# Side-chain swaps in a minibinder against a phage head-tail adaptor

The target is a phage head-tail adaptor.

Target sequence: MKNSKTSDMRHKVDIYEQIDVEEDDEIKTKWRYCFSIWCSIISIFREFLEYKQLAGDTLRNRLVFETHYRDDVTTRNRLVYEGKMYSISIAGDTSGKHDRIRIIAEDIEDAGA

Starting binder: QREREEREERERIAREARRRFREKMRELREELEENESEESRRVTRMEMRFYKEEYEEFIEALQ

Co-folded model of the target and the binder:
Amino acid sequence: MKNSKTSDMRHKVDIYEQIDVEEDDEIKTKWRYCFSIWCSIISIFREFLEYKQLAGDTLRNRLVFETHYRDDVTTRNRLVYEGKMYSISIAGDTSGKHDRIRIIAEDIEDAGA
Amino acid sequence: QREREEREERERIAREARRRFREKMRELREELEENESEESRRVTRMEMRFYKEEYEEFIEALQ
């Protein structure tokens, strides 16, 4: 399989980690920014966005990102892309050559704190 | 008349989506066959399942 070109890695993705913070004698979960990465987006159906919206909100927003190999992005992270937070369902090296990783991100229906 | 035109457009979109889905699955299957790492093959299989589910949801929602 051919990887995306480096010139296609023009999408900035912000990686977040979970931290536990003690506030008012309670442990609260918060998400802290770690770093940003530049990714390409691998998509089959983005050109059909109009029909996705006409079909209503039954489809979850799912994105596949590809970036250069790294081992510090896992399913325990979340990511923010274009102001929207996603959970990470898969993060891994598809070739075994330590060249690229794929990150499958799914939209989070989390409103507020 | 209007209903016929809408059905024809949905059918056109479904055909194109199927073509793209089949091509993506072929690419991933080739990667699966070329890859010597079982860990990477496992990741590829999960990606294939993800696209299959997304394709099926899209087709159902289109109808």

All structures and effects come from computing and comparing predicted complexes, not from measurement.

## 1. Arg10Gln + Glu53Gln

Binder Arg10 has no stable target contact, and Glu53 grazes target Arg62. The candidate is predicted to bind about as tightly as its parent, the starting design, which is retained. Binder Gln53 lies against target Arg62, which gains a salt bridge to binder Glu54. Neither removed charge appears essential.

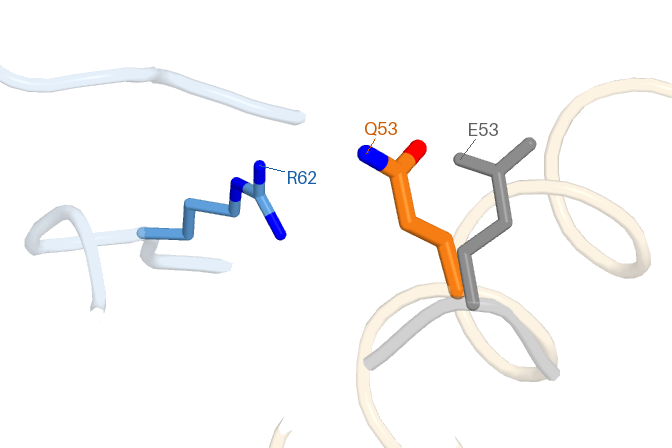
Glu53Gln beside target Arg62, with the old side chain gray, the new one orange and the target residue blue. Throughout, dashed lines are the polar contacts of just the one model drawn; the description keeps to bonds found in a majority of the models.

## 2. Lys24Val + Glu31Leu

Binder Lys24 touches target Ile44 and sits near the like charge of target Arg102, while binder Glu31 meets target Met1 and Thr94. Under these swaps, modelled binding is essentially unaffected, and the parent stays. Val24 contacts target Met1 and Ile44, and Leu31 contacts target Thr94 and Ser95. Removing the charge repulsion and adding nonpolar surface seem to offer no net benefit here.

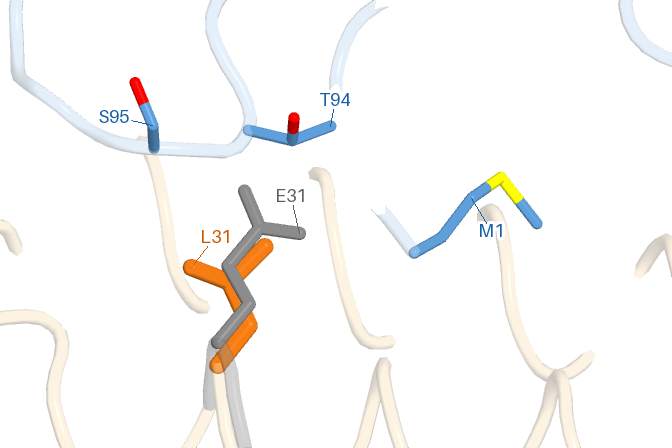
Glu31Leu with target Met1, Thr94 and Ser95.

## 3. Glu9Lys + Glu47Ile

Binder Glu9 brushes target Tyr51, and binder Glu47 forms a salt bridge with target Arg102 while touching Ile104. The candidate ranks about level with the parent for predicted binding and is not adopted. Lys9 pairs with target Glu50, while Ile47 still touches target Arg102 but cannot pair with its charge. One salt bridge may compensate for the other.

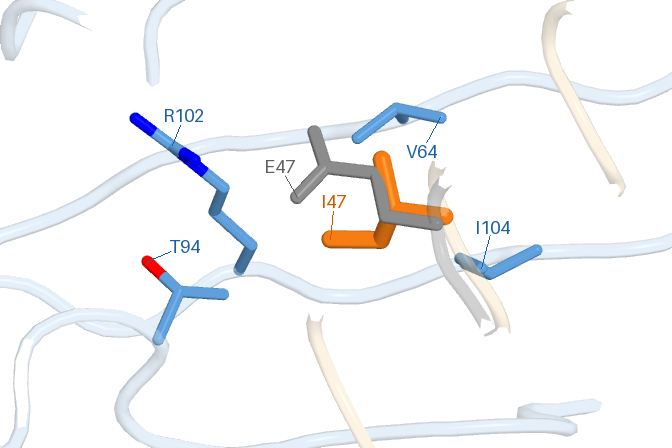
Glu47Ile with target Val64, Thr94, Arg102 and Ile104.

## 4. Tyr51Asp + Glu54Asp

In the binder's second helix, Tyr51 rests on target Ile44 and Val64, and Glu54 on target Phe45. Once both swaps are made, the modelled interaction is severely undermined, and the parent stands. The binder cannot be placed reliably, so its new contacts are unknown. Short, charged aspartates probably suit this hydrophobic surface poorly.

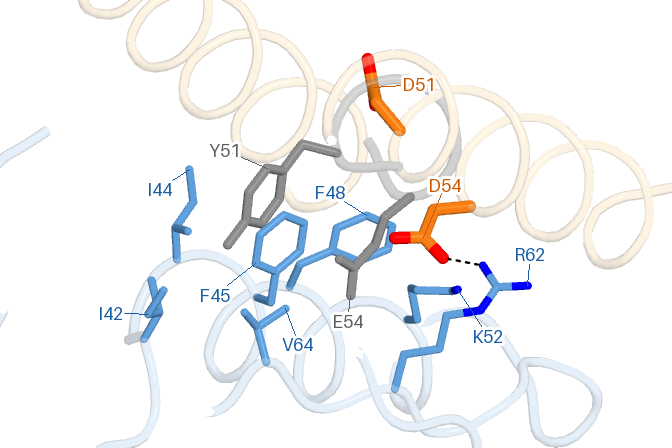
Tyr51Asp + Glu54Asp with target residues including Ile44, Phe45, Arg62 and Val64.

## 5. Ala17Val + Phe58Leu

Ala17, in the binder's first helix, touches target Phe45 and Phe48, and Phe58, in the second, touches target Phe48 and Leu59. The predicted result is a gain in binding, making this candidate the parent.

Val17 and Leu58 each contact both target phenylalanines, and Leu58 also reaches target Lys52. Binder Phe21 now meets target Phe45, binder Glu57 pairs with target Lys52, and binder Arg20 hydrogen-bonds to the backbone of target Ile44. Enlarging one side chain while trimming the other may seat both helices better around the rings.

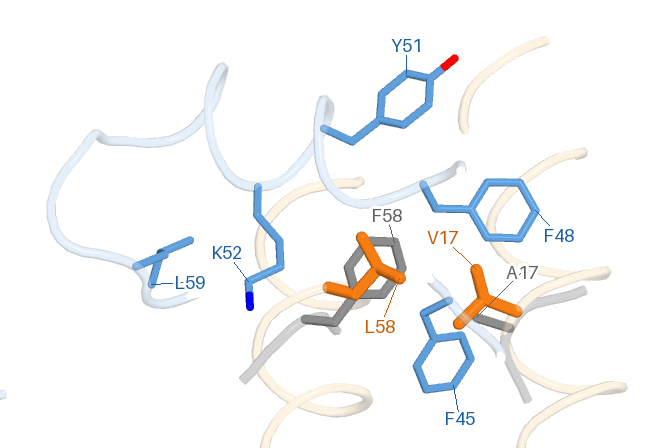
Ala17Val + Phe58Leu with target Phe45, Phe48, Tyr51, Lys52 and Leu59.

## 6. Arg20Lys + Thr44Ile

Besides its backbone hydrogen bond, binder Arg20 pairs with target Glu47 and touches Phe48. Binder Thr44 skims target Thr94. Predicted affinity after the swaps turns out higher, and both carry forward.

Lys20 keeps the salt bridge and ring contact but lacks the hydrogen bond. Binder Ile44 settles against target Thr94, and binder Ser40 loses its bond to the backbone of target Gly96. Added nonpolar packing may outweigh the lost bonds, though neither swap is tested alone.

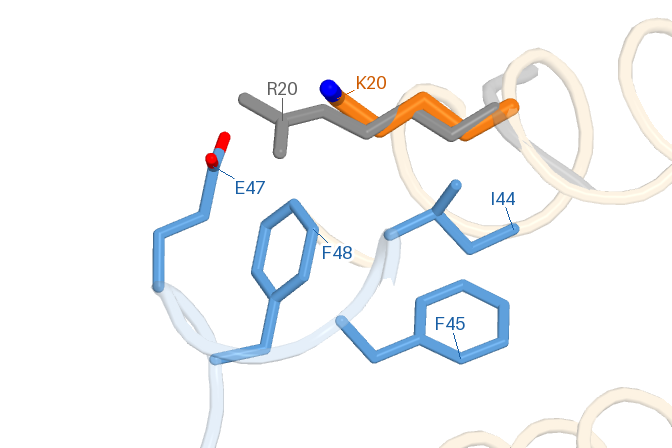
Arg20Lys with target Ile44, Phe45, Glu47 and Phe48.

## 7. Lys20Arg + Val43Phe

Binder Lys20 contacts target Glu47 and Phe48, and binder Val43 sits on target Ile90, Gly92 and Thr94. The candidate is expected to bind less tightly than the parent and is dropped.

Arg20 recovers its backbone bond, and Phe43 extends to target Ala91, Arg102 and Ile104. However, binder Ile44 leaves target Thr94, and binder Met46 leaves target Ser89 and Ile104. The bulky ring may prop its neighbours away from the target's strands.

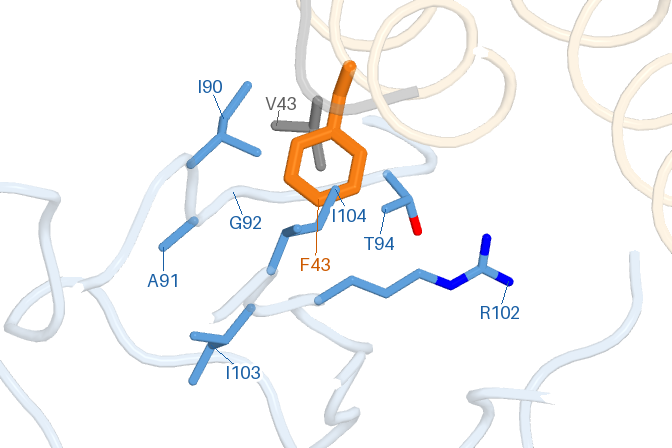
Val43Phe with target residues including Ile90, Gly92, Thr94, Arg102 and Ile104.

## 8. Glu36Ser

Glu36 lies in the loop between the binder's helices and has no persistent target contact. Under this swap, computed binding is better, and the candidate becomes the parent. Ser36 has no persistent partner either, so contacts do not explain the gain.

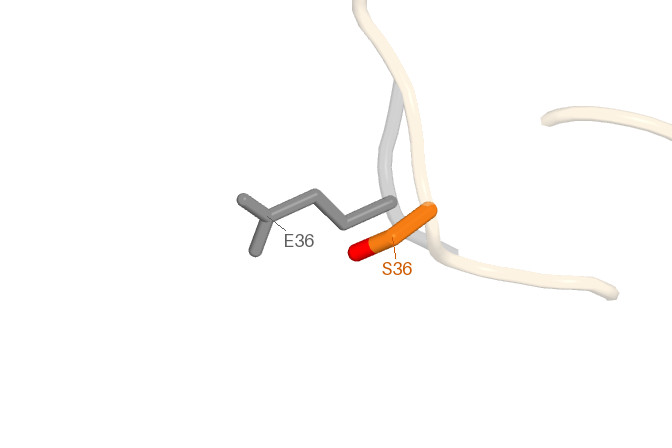
Glu36Ser, with no target residue near enough to draw.

## 9. Ser40His + Leu58Trp

Binder Ser40 hydrogen-bonds to the backbone of target Asp93 and touches Thr94. Binder Leu58 lies against target Phe45, Phe48 and Lys52. Compared with the parent, the candidate ranks lower for predicted binding and is set aside.

His40 keeps both neighbours without the hydrogen bond. Trp58 retains the rings but trades target Lys52 for Ala55 and Leu59. Binder Glu57 also loses target Lys52, and binder Ile13 loses target Phe48. Either larger side chain could be disturbing the fit.

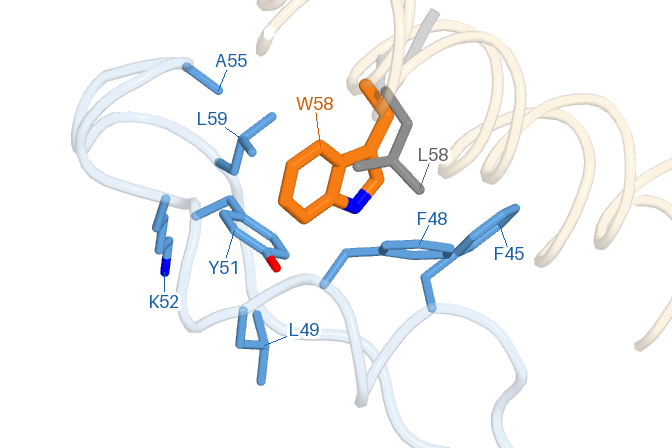
Leu58Trp with target residues including Phe45, Phe48, Lys52, Ala55 and Leu59.

## 10. Val17Trp + Arg42Leu

Binder Val17 contacts target Phe45 and Phe48, while binder Arg42 only just reaches target Ile90. With both swaps in place, the predicted interaction is greatly weakened, and neither is kept.

Trp17 still meets both rings and Leu42 rests on target Ile90, but binder Glu16 and Lys20 lose target Phe48, and binder Met46 loses target Ser89. Tryptophan is probably too large to let the first helix lie close.

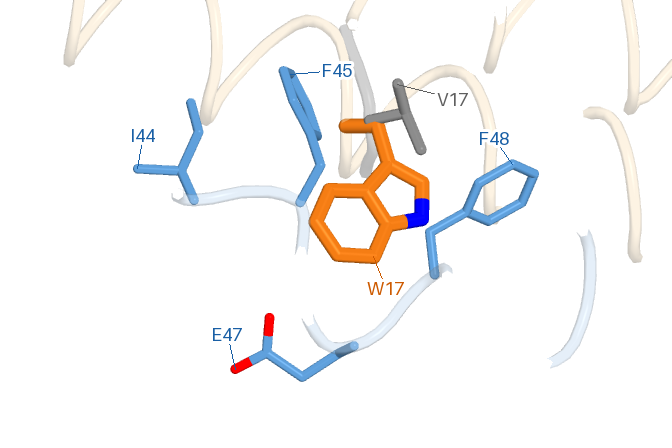
Val17Trp with target Ile44, Phe45, Glu47 and Phe48.

## 11. Val43Asn + Tyr51Phe

Binder Val43 covers target Ile90, Gly92 and Thr94. Binder Tyr51 hydrogen-bonds to the backbone of target Ile42 and touches Ser43, Ile44 and Val64. The prediction is a large loss of binding, so the parent remains.

Asn43 keeps target Ile90 and bonds to the backbone of Asp93, while binder Phe51 retains only target Ile44. Binder Met46 and Glu47 also lose packing. A polar amide on a largely nonpolar patch and the missing tyrosine hydroxyl are both plausible causes.

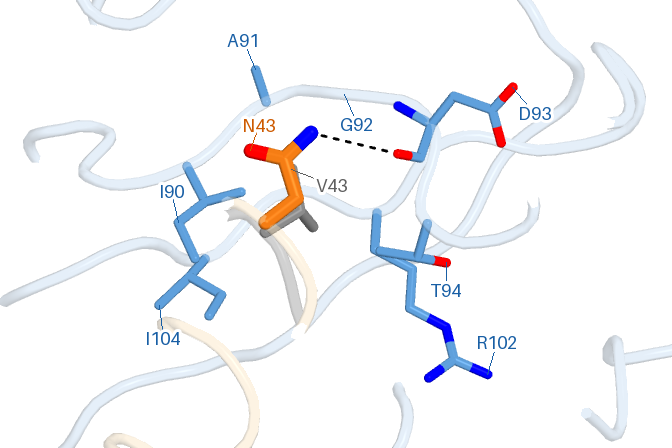
Val43Asn with target residues including Ile90, Gly92, Asp93 and Thr94.

## 12. Lys24Ile + Phe50Gln

Binder Lys24 touches target Ile44, and binder Phe50 spans target Arg62, Ser89, Ile104, Ala105 and Glu106. Computed affinity turns out far lower, and the swaps are discarded.

Ile24 adds target Met1, but Gln50 holds only target Arg62, and packing thins at binder Ile44, Met46 and Glu47. Since valine at position 24 is tolerated in candidate 2, lost hydrophobic contact at position 50 is the likelier cause.

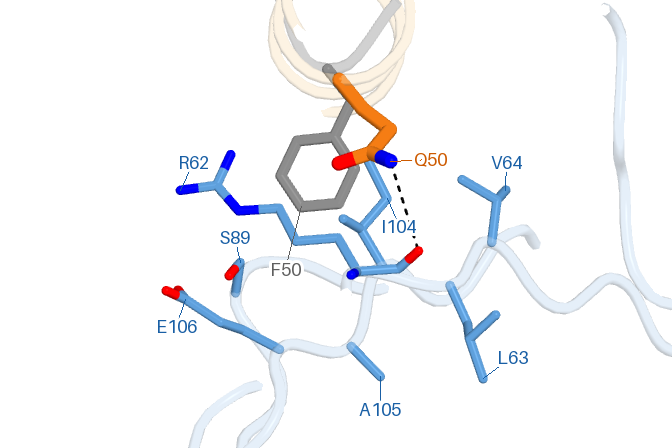
Phe50Gln with target residues including Arg62, Ser89, Ile104, Ala105 and Glu106.

## 13. Asn35Thr + Phe50Val

Asn35, in the binder's loop, hydrogen-bonds to the backbone of target Thr94, and binder Phe50 covers the strands around target Arg62 and Ile104. The candidate is predicted to bind more tightly than the parent and replaces it.

Thr35 preserves the hydrogen bond, and Val50 keeps target Arg62 and Ile104, although binder Glu53 now approaches the like charge of target Glu106. The contrast with glutamine suggests that nonpolar contact with target Ile104 matters more than size, but Thr35 may also contribute.

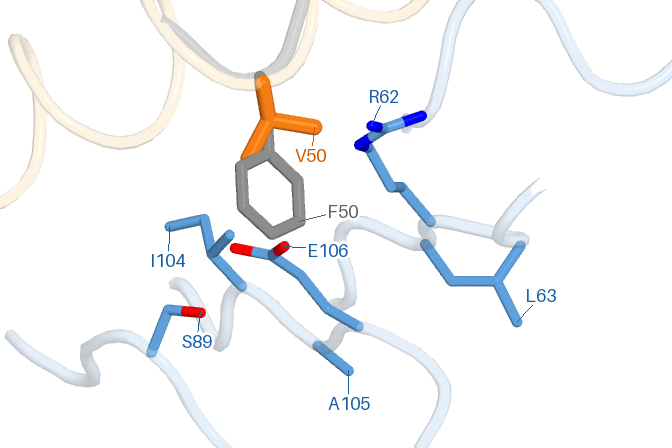
Phe50Val with target residues including Arg62, Ser89, Ile104 and Glu106.

## 14. Val17Ala + Glu54Asp

Binder Val17 meets target Phe45 and Phe48, and binder Glu54 lies along target Phe45 and Arg62. Under these swaps, modelled binding is worse, and the parent is kept.

Ala17 no longer reaches target Phe45, and binder Thr35 loses its backbone bond. Asp54 keeps target Phe45 and forms salt bridges with Lys52 and Arg62. These charge pairs apparently fail to offset the lost contacts.

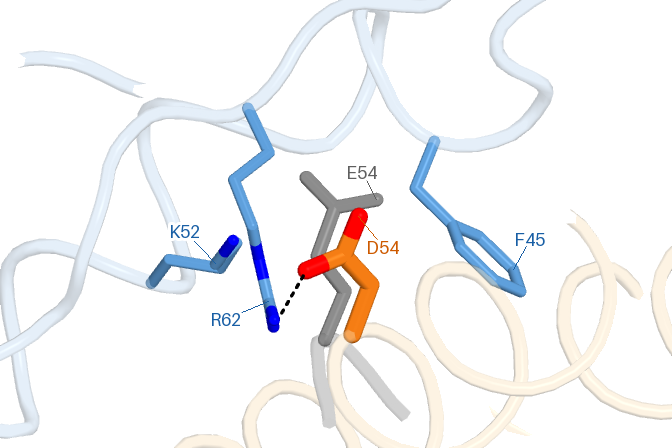
Glu54Asp with target Phe45, Lys52 and Arg62.

## 15. Leu28Phe

Leu28, in the binder's first helix, makes only glancing contact with target Arg102. The candidate ranks far below the parent for predicted binding and is rejected.

Phe28 touches target Met1, and binder Glu54 pairs with target Lys52 and Arg62. However, binder Val17 and Phe21 both lose target Phe45, and binder Glu31 loses its salt bridge to target Arg102. The ring may shift the helix, sacrificing central packing for a peripheral contact.

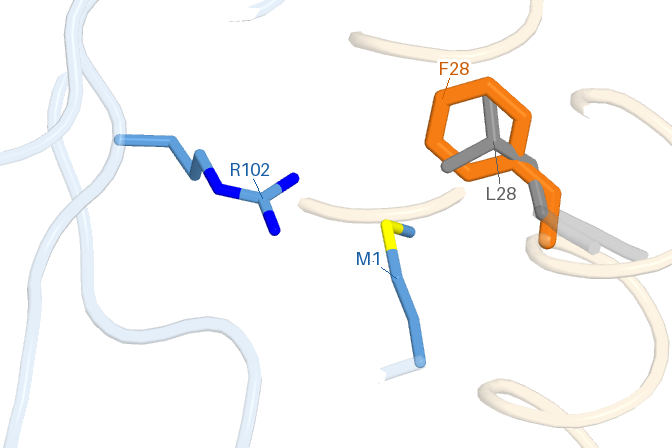
Leu28Phe with target Met1 and Arg102.

## 16. Ser36Glu + Glu47Thr

Binder Ser36 has no lasting target contact, while binder Glu47 pairs with target Arg102 and touches Val64 and Ile104. Once the swaps are made, the computed interaction is weakened, leaving the parent in place.

Thr47 hydrogen-bonds to target Arg102 but misses both hydrophobic residues. That may matter, but isoleucine is tolerated here in candidate 3, and undoing the favorable loop swap of candidate 8 could itself explain the decline.

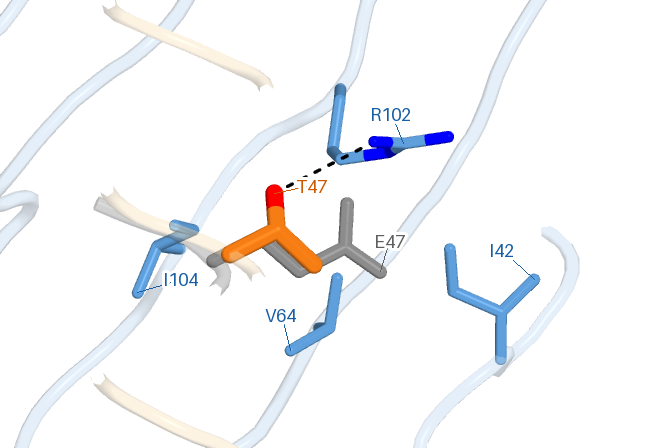
Glu47Thr with target Ile42, Val64, Arg102 and Ile104.

## 17. Glu53Asp + Leu58Lys

Binder Glu53 pairs with target Arg62 near target Glu106, and binder Leu58 contacts target Phe45, Phe48 and Lys52. The predicted effect on binding is a large loss, and neither swap carries forward.

Asp53 scarcely reaches target Arg62. Lys58 keeps target Phe48 and bonds to the backbone of Arg60, but brings positive charge close to target Arg62. Binder Ile13 and Phe21 lose their contacts with the target phenylalanines, and binder Glu57 loses target Lys52. Repulsion and poorer hydrophobic cover probably both contribute.

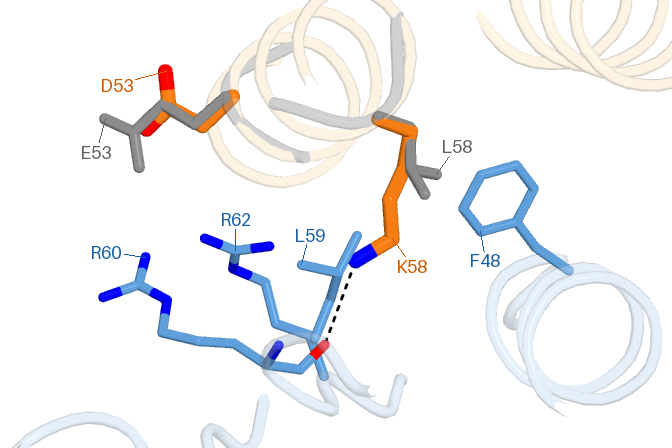
Glu53Asp + Leu58Lys with target Phe48, Leu59, Arg60 and Arg62, the old binder overlaid on the new pose.

## The best design and what the target favors

Candidate 13 is the best overall and is predicted to bind far better than the start, with a confidently modelled interface. It carries Ala17Val + Arg20Lys + Asn35Thr + Glu36Ser + Thr44Ile + Phe50Val + Phe58Leu.

Final binder: QREREEREERERIAREVRRKFREKMRELREELEETSSEESRRVIRMEMRVYKEEYEELIEALQ

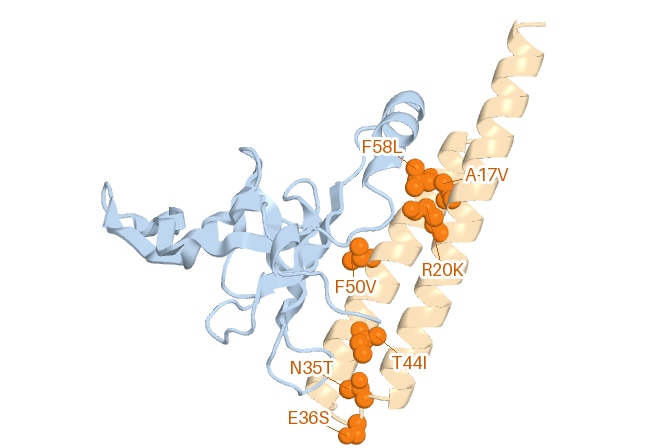
The final complex, with the target pale blue, the binder pale orange and side chains that differ from the start as orange spheres.

The predictions favor moderately sized hydrophobic side chains on two target surfaces, although paired swaps leave most individual preferences inferred. Target Phe45 and Phe48 are best served by binder Val17 and Leu58, supported by Ile13, Phe21 and Tyr55. The surface around target Ile90, Thr94 and Ile104 suits binder Val43, Ile44, Met46 and Val50. Between them, binder Tyr51 supplies both packing and a hydrogen bond to the target backbone.

The favored design also has small polar residues at binder positions 35 and 40 for backbone bonds, serine at 36, and glutamates facing target Lys52, Arg62 and Arg102. The predictions argue against aromatic bulk at binder positions 17, 28, 43 and 58, and against replacing the packing residues at 43, 50, 51 and 58 with strongly polar or charged ones. Above all, they favor keeping the target's two phenylalanines covered over gaining salt bridges or peripheral contacts at their expense.